# Antibody swaps against a charged face of an Hpt domain

A lone histidine sits among arginines and acidic residues on a mostly helical face of the target, an Hpt domain-containing protein from Propionibacteriaceae. The binder is an antibody Fv. All structures and outcomes here are computed: a model's rating of the interface, not an experiment, settles each comparison.

Target: MGPVSEDPFAAVLARIAGEARQTNLRRADHLEEALSRLSEGRLDEEGRQRAVRAAHQLAGSAGTFGHQRAGELARRIEQFLAAPQQPTTVAEALAVVAECRSELAQG

Starting Fv: VH: EVQLVESGGGLVQPKGSLKLSCATSGFTFSKHRMHWVRQAPGKDLEWVARIFSQKLNYATYYAASVKDRITISRDDSQSMLYLEMNSLRSEDTAMYYCVREGAKENKGEESFWGQGTTLTVSS VL: EIQMTQTTSSLSASLGDRVTISCRASQDVEDNLNWYQQQPDGAVKLLIYYASKLESGVPSRFSGSGSGTDYSLTITNLEQEDIATYFCQQDAGRIWTFGGGTKLEIK

This is the structural model for those sequences.
């Protein structure tokens, strides 16, 4: 038996959580794209700053909407993007994004 | 000078197969991400497929509309991009463009589009 | 996937005019928004990337603006060679999506 769904506030919260999850999946895709550019030496400072902001937003939002692991992974990606980069660590960051996306998808 | 020259288009029967080619020159092909984009007569541009460089393990992505019927591939030693299409349908009739993805700040690595090749799937 | 909408399918203008073409994304693309010009003969080139950055060789009478879900391309001092179809396109993640295009015609 599922929870009683006649509560109008519960239905609204479920819809908002679903929208947040979809937004965070799109942010994870943005991070993957930014990291792939970084791997190729093709991520400029503005692109890096956009990616840092996306990771920050993902970290805050994912934890709030029941994806604490994805939020933790997003904070690691944020820290990586905010610091001067070493090429050998980009592959690890891409793996972290992949795990983050997988956690969000398990919604 | 950068050149992307598509070929292999033509008239094919429904459920048939075709392989499009794009010969590239004037840049280091192996370092660039490549795409196919198509446009049906009088219609919008539609992204079809993307393939990354060797640095990113030649990862590929496809539009949902063509998934499982279409394969993008590349041969870096010959500087060639390919699009293999199977189970062709009338809605696959289009001009097909070979596209070099732009690097977005790296001068000399701008976005570049070929002239296209036309695929017609007969009724 | 992210849908891109250009509600104006065609626009008529005179040489020397200022025109603005709009594009809306179904979700925040975080300035990963590009503008393309397609000439009547079918030739396509990129004009604007990252919502507002001019591609090399593109005249400064072209400019891009917007953020989030709402973006615009502006052409000032319209010239004969600017008569074309203009497409917006998002590349915020793994895949690309194009808008339906806006055909710019001369009065």
């Amino acid at each position: 038996m599922g929870p009683v769904s006649e509560d109008p506030f519960a239905a609204v919260l479920a819809r908002i959580a679903g929208e947040a999850r979809q937004t965070n999946l799109r942010r994870a895709d943005h991070l993957e794209e930014a990291l792939s550019r970084l791997s190729e030496g093709r991520l400029d400072e503005e692109g890096r700053q956009r990616a840092v902001r996306a990771a920050h937003q993902l970290a805050g939002s994912a934890g709030t909407f029941g994806h604490q692991r994805a939020g933790e992974l997003a904070r690691r990606i944020e820290q990586f993007l905010a610091a001067p980069q070493q090429p050998t660590t980009v592959a690890e960051a891409l793996a972290v994004v992949a795990e983050c996306r997988s956690e969000l998808a398990q919604g | 000078e950068v050149q992307l020259v598509e070929s292999g288009g033509g008239l094919v029967q429904p459920k048939g197969s075709l392989k499009l080619s794009c010969a590239t020159s004037g840049f280091t092909f192996s370092k660039h991400r490549m795409h196919w984009v198509r446009q049906a007569p009088g219609k919008d541009l539609e992204w079809v497929a993307r393939i990354f460089s060797q640095k990113l393990n030649y990862a590929t992505y496809y539009a949902a509309s063509v998934k499982d019927r279409i394969t993008i591939s590349r041969d870096d030693s010959q500087s060639m991009l390919y699009l293999e299409m199977n189970s062709l349908r009338s809605e696959d009739t289009a001009m097909y463009y070979c596209v070099r993805e732009g690097a977005k700040e790296n001068k000399g690595e701008e976005s570049f589009w070929g002239q296209g090749t036309t695929l017609t799937v007969s009724s | 996937e992210i849908q891109m909408t250009q509600t104006t399918s065609s626009l008529s203008a005179s040489l020397g005019d200022r025109v603005t073409i709009s594009c809306r994304a179904s979700q925040d693309v975080e300035d990963n928004l590009n503008w393309y010009q397609q000439q009547p003969d079918g030739a396509v080139k990129l004009l604007i990337y990252y919502a507002s950055k001019l591609e090399s060789g593109v005249p400064s009478r072209f400019s891009g603006s917007g953020s989030g879900t709402d973006y615009s391309l502006t052409i000032t001092n319209l010239e004969q060679e600017d008569i074309a179809t203009y497409f917006c396109q998002q590349d915020a993640g793994r895949i690309w999506t194009f808008g339906g295009g806006t055909k710019l015609e001369i009065k």

H: and L: mark the binder's heavy and light chains, and unprefixed residues are the target's. Numbering is sequential along each chain, not by an antibody scheme. The starting Fv is the first lead.

## 1. L:Tyr50 and L:Asp91

The candidate swaps L:tyrosine 50 to phenylalanine and L:aspartate 91 to glutamate. The CDR-L2 tyrosine grazes Asp44, Gly47 and Arg50; the CDR-L3 aspartate has no stable partner. It scores below the start and is dropped. L:Phe50 rests against Arg50, L:Glu91 stays unengaged, and H:Arg33 loses its hydrogen bond to Ser36. The missing hydroxyl may matter on this polar surface, but neither swap is isolated.

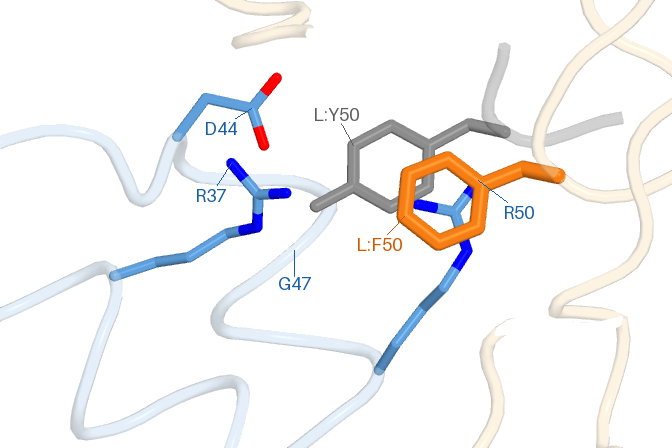
L:tyrosine 50 (gray) to phenylalanine (orange), with target residues Arg37, Asp44, Gly47 and Arg50 in blue. In every panel, a dashed line is a polar contact in that particular model; the discussion ignores those that don't recur across predictions.

## 2. H:Arg33

In CDR-H1, the swap is H:arginine 33 to methionine. The arginine forms salt bridges with Glu33 and Glu40 and hydrogen-bonds to Ser36, but lies near the positive Arg37. The candidate is predicted to bind more tightly and becomes the current lead. H:Met33 only brushes Glu33, while the Fv resettles with H:Phe52 against Glu33 and H:Leu56 against Glu32. Less repulsion and new packing may outweigh the lost bridges.

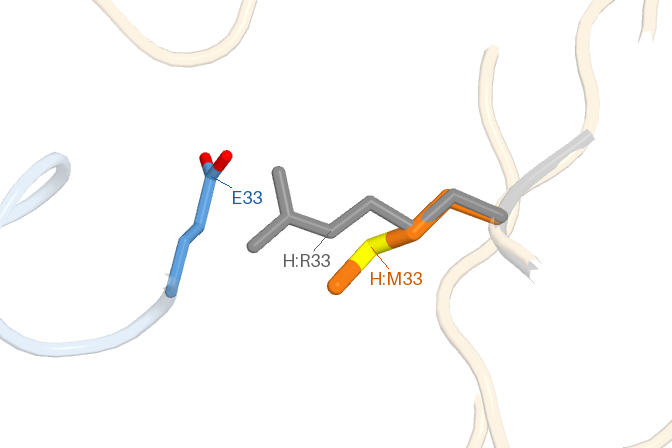
H:arginine 33 to methionine beside Glu33, with the old binder overlaid on the new pose.

## 3. L:Ser52

Swapping L:serine 52 to lysine alters a CDR-L2 position without a lasting contact. Predicted binding is essentially unchanged, so serine stays. The lysine also finds no partner, probably lying too far away.

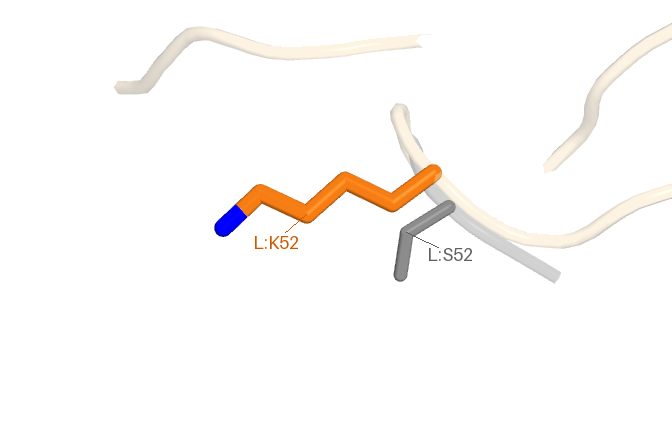
L:serine 52 to lysine, with no target residue near enough to draw.

## 4. H:Lys31 and L:Gly93

This candidate pairs H:lysine 31 to threonine with L:glycine 93 to methionine. The lysine lies against Arg42 and makes a backbone hydrogen bond with it; the glycine skims Arg26, Asp29 and Glu33. It scores far below the current lead. The Fv moves, H:Thr31 disengages, L:Met93 meets Glu19 and Gln22, and H:Arg50 loses its bridge to Glu33. Added bulk at the glycine could displace the binder, though either swap may contribute.

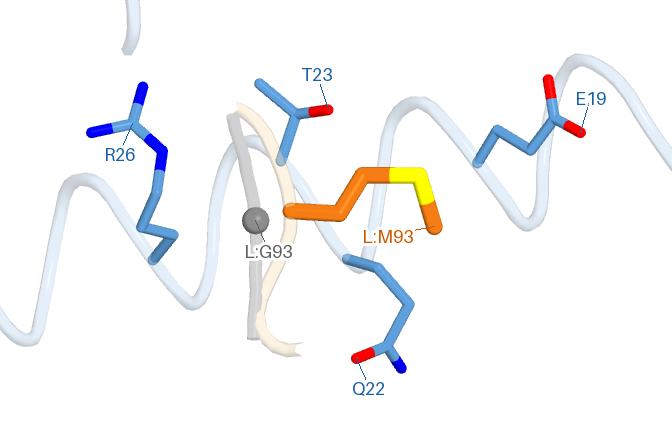
L:glycine 93 to methionine near Glu19, Gln22, Thr23 and Arg26, with the old binder overlaid.

## 5. H:Arg50 and H:Glu101

The swaps are H:arginine 50 to lysine in CDR-H2 and H:glutamate 101 to leucine in CDR-H3. Both old residues face Glu33, one bridging it and the other sharing its charge. Predicted binding is much weaker, and the lead stands. H:Lys50 keeps the bridge and H:Leu101 touches Arg37, but H:Lys31 releases Arg42 and H:Phe52 leaves Glu33. These indirect losses may explain the drop.

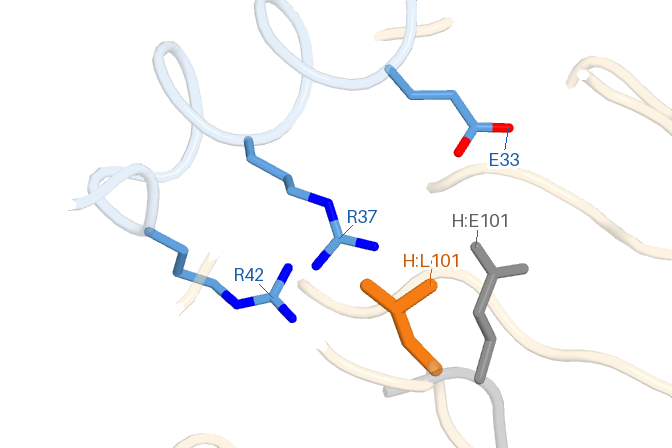
H:glutamate 101 to leucine among Glu33, Arg37 and Arg42.

## 6. H:Glu105, L:Glu30 and L:Ala92

Here H:glutamate 105 to lysine joins L:glutamate 30 to aspartate and L:alanine 92 to aspartate. H:Glu105 grazes Asp44 and Gly47, L:Glu30 bridges Arg27, and L:Ala92 brushes Arg26. The candidate scores far below the current lead. The model cannot place it reliably, so contacts offer no explanation.

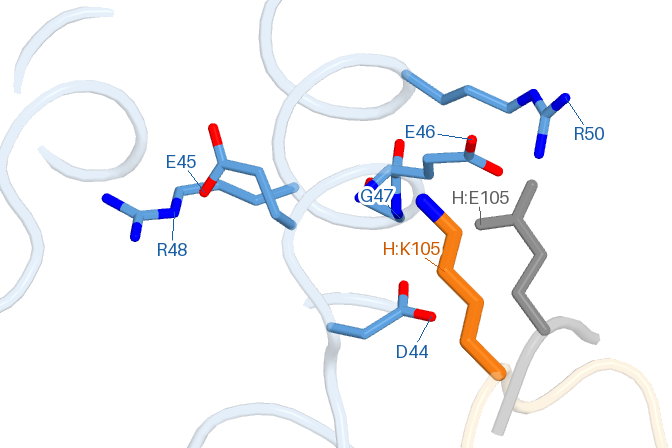
H:glutamate 105 to lysine near Asp44, Glu46, Gly47 and Arg50, laid onto the earlier pose.

## 7. H:Glu105 and H:Glu110

Both swaps lie in CDR-H3: H:glutamate 105 to leucine and H:glutamate 110 to glutamine. The first glutamate skims Asp44 and Gly47; the second has no regular partner. Tighter binding is predicted, and both swaps enter the lead. H:Leu105 nestles against Glu33, Ala34, Arg37 and Leu43, and its backbone hydrogen-bonds to that of Asp44. H:Gln110 remains unengaged. Replacing an acid near Asp44 with nonpolar packing plausibly helps, though the second lost charge may count too.

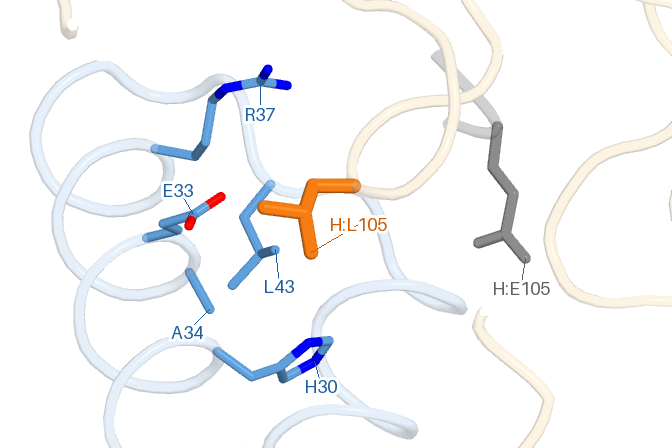
H:glutamate 105 to leucine among Glu33, Ala34, Arg37 and Leu43, with the old binder overlaid.

## 8. H:Lys31 and H:Arg50

The candidate takes H:lysine 31 to glutamine and H:arginine 50 to asparagine, at positions holding Arg42 and Glu33 respectively. It is predicted to bind more weakly and is set aside. H:Gln31 keeps the Arg42 contacts and adds Glu40, whereas H:Asn50 loses Glu33. The broken salt bridge is a likely cost, alongside the loss of H:Leu105's bond to Asp44.

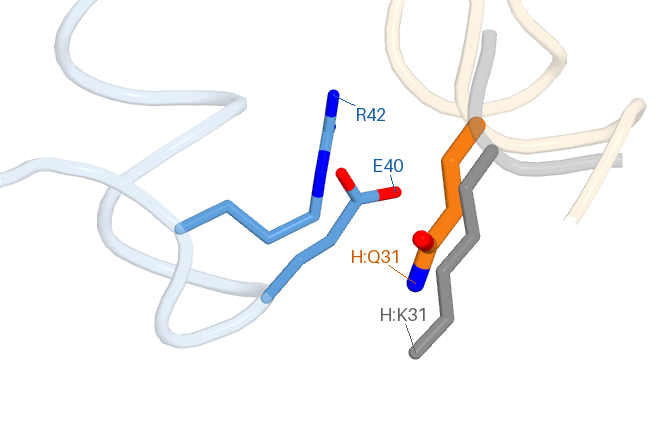
H:lysine 31 to glutamine beside Glu40 and Arg42.

## 9. H:Lys31 and H:Leu56

H:lysine 31 to asparagine comes with H:leucine 56 to proline. The lysine holds Arg42; the CDR-H2 leucine covers Glu32, Glu33 and Ser36. The candidate scores about level with the current lead, which stays. H:Asn31 touches Arg42 and makes a backbone hydrogen bond with Arg37, while H:Pro56 meets Leu94. Gains and losses may cancel.

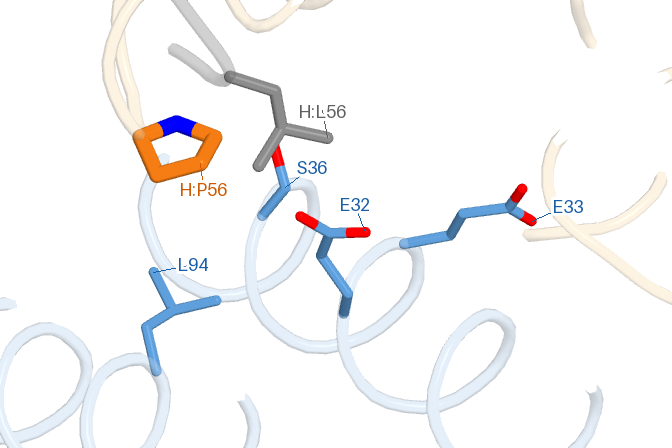
H:leucine 56 to proline with Glu32, Glu33, Ser36 and Leu94.

## 10. H:Lys104 and L:Glu30

The swaps are H:lysine 104 to arginine and L:glutamate 30 to lysine. H:Lys104 has a backbone hydrogen bond with Arg50, and L:Glu30 bridges Arg27. The pair scores far below the current lead. No dependable pose emerges; repulsion between L:Lys30 and Arg27 is only a guess.

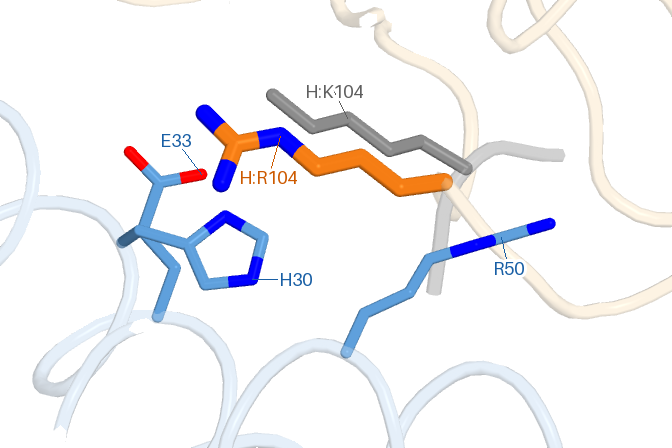
H:lysine 104 to arginine near His30, Glu33 and Arg50, laid onto the earlier pose.

## 11. H:Glu109 and L:Glu30

This candidate combines H:glutamate 109 to tyrosine with L:glutamate 30 to asparagine. The first acid bridges Arg37 and Arg42, the second Arg27. Much weaker binding is predicted, and neither swap is kept. In a rearranged complex, H:Tyr109 lacks a partner, while L:Asn30 touches His30 and hydrogen-bonds to Arg50's backbone. Giving up charge pairing with these arginines probably hurts.

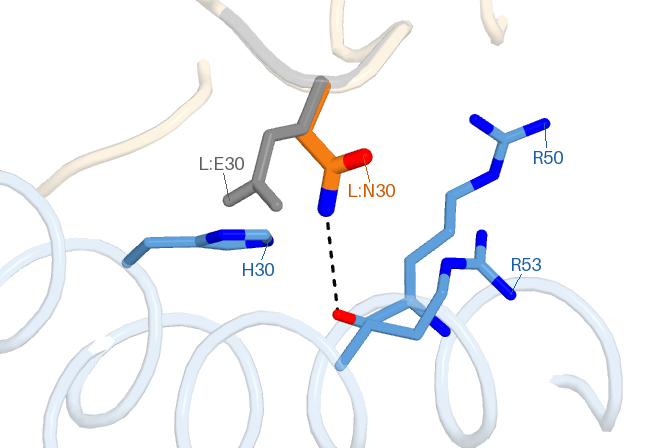
L:glutamate 30 to asparagine near His30, Arg50 and Arg53, with the old binder overlaid.

## 12. H:Met33

The swap is H:methionine 33 to arginine, where methionine now has no persistent contact. It scores below the current lead. The Fv repositions, restoring the arginine's bonds to Glu33, Ser36 and Glu40 and its closeness to Arg37, while H:Phe52 leaves Glu33. As in candidate 2, the bridges seem not to repay the repulsion and lost packing.

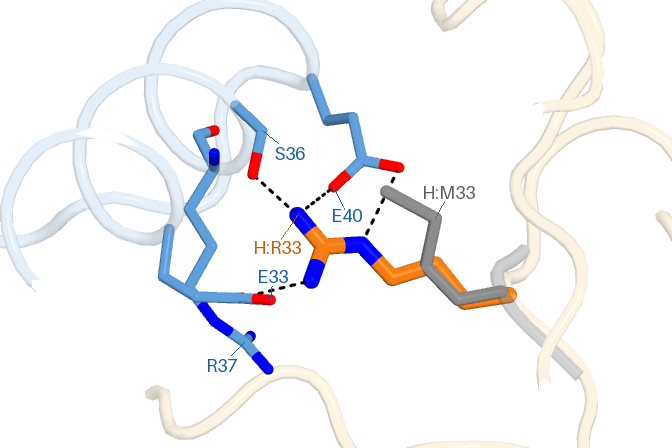
H:methionine 33 to arginine among Glu33, Ser36, Arg37 and Glu40, with the old binder overlaid.

## 13. H:Lys104

Swapping H:lysine 104 to asparagine changes the CDR-H3 residue with a backbone hydrogen bond to Arg50. The candidate is predicted to bind far more weakly, so lysine stays. The binder shifts, H:Asn104 merely grazes Asp44 and Arg50, and H:Leu105 loses Glu33, Ala34 and its bond to Asp44. The lysine may help position its neighbour.

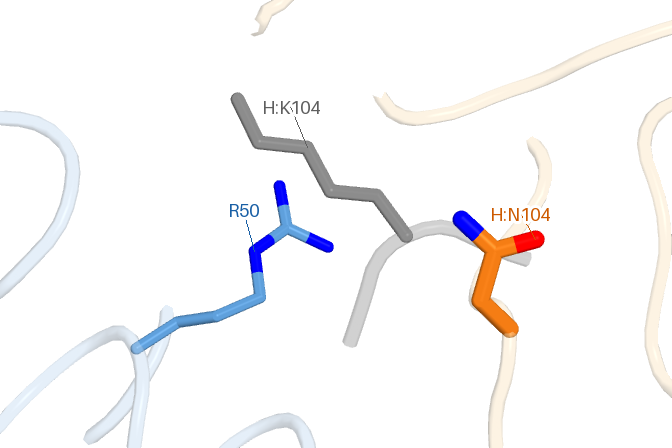
H:lysine 104 to asparagine beside Arg50, with the old binder overlaid.

## 14. H:Ser53, L:Tyr50 and L:Ala92

The candidate carries H:serine 53 to glutamate, L:tyrosine 50 to tryptophan and L:alanine 92 to serine. H:Ser53 is unengaged, L:Tyr50 leans on Arg50, and L:Ala92 brushes Arg26. Predicted binding hardly changes, and the lead remains. H:Glu53 bridges Arg37, L:Trp50 spans His30 and Arg50, and L:Ser92 still skims Arg26. H:Glu109 loses its own Arg37 bridge, suggesting an exchange of partners without net gain.

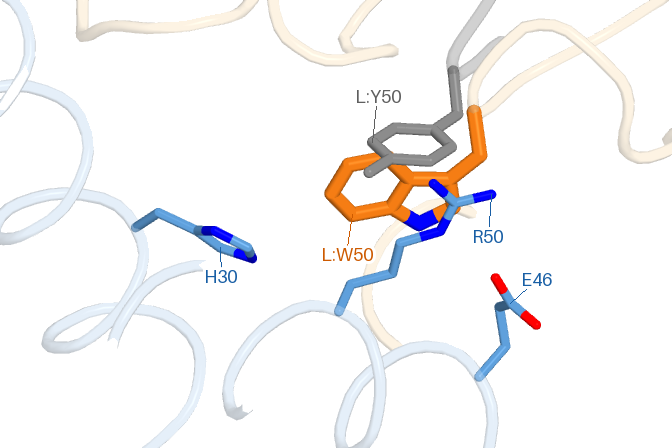
L:tyrosine 50 to tryptophan with His30, Glu46 and Arg50.

## 15. H:Met33, H:Leu105 and L:Glu30

Here H:methionine 33 to arginine joins H:leucine 105 to valine and L:glutamate 30 to tyrosine. The methionine is unengaged, the leucine contacts Glu33, Ala34, Arg37, Leu43 and Asp44, and the glutamate bridges Arg27. The candidate scores above the current lead and replaces it.

In the altered pose, L:Tyr30 lies against Arg27, His30, Ala54 and Gln57, hydrogen-bonding to Arg27 and Gln57. H:Val105 meets Arg42 and Asp44, and H:Arg33 recovers its original contacts. A ring with a hydroxyl plausibly suits the polar patch around His30. Since arginine alone scores lower in candidate 12, the gain probably depends on tyrosine, valine or the combination.

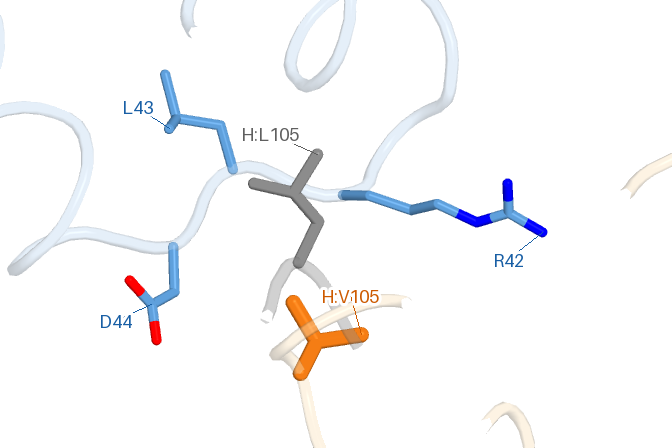
H:leucine 105 to valine near Arg42, Leu43 and Asp44, with the old binder overlaid.

## What the target wants

Candidate 15 is the best design and is predicted to bind far more tightly than the start. Its net changes are H:Val105, H:Gln110 and L:Tyr30.

Final Fv: VH: EVQLVESGGGLVQPKGSLKLSCATSGFTFSKHRMHWVRQAPGKDLEWVARIFSQKLNYATYYAASVKDRITISRDDSQSMLYLEMNSLRSEDTAMYYCVREGAKVNKGEQSFWGQGTTLTVSS VL: EIQMTQTTSSLSASLGDRVTISCRASQDVYDNLNWYQQQPDGAVKLLIYYASKLESGVPSRFSGSGSGTDYSLTITNLEQEDIATYFCQQDAGRIWTFGGGTKLEIK

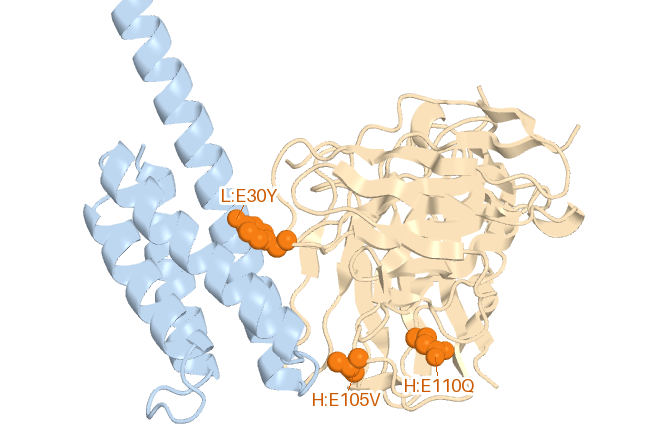
The final complex, with the target pale blue, the binder pale orange and side chains that differ from the start as orange spheres.

The predictions favor uncharged packing at two places: tyrosine at L:30 beside His30, and leucine or valine at H:105 against the loop from Arg42 to Asp44. Neither is tested alone. Around them, they favor keeping H:Lys104, H:Arg50 opposite Glu33, H:Glu109 opposite Arg42, and a residue at H:31 that stays in touch with Arg42. H:33 depends on context: methionine wins both direct comparisons, yet the best design carries arginine.

The clearest swap to avoid is asparagine at H:104. Bulk at L:93, lysine at H:105, and aspartate, lysine or asparagine at L:30 also accompany large predicted losses, though always with other swaps. On this face of mixed charges, an added salt bridge is no guarantee of tighter predicted binding, so check which neighbouring contacts it displaces.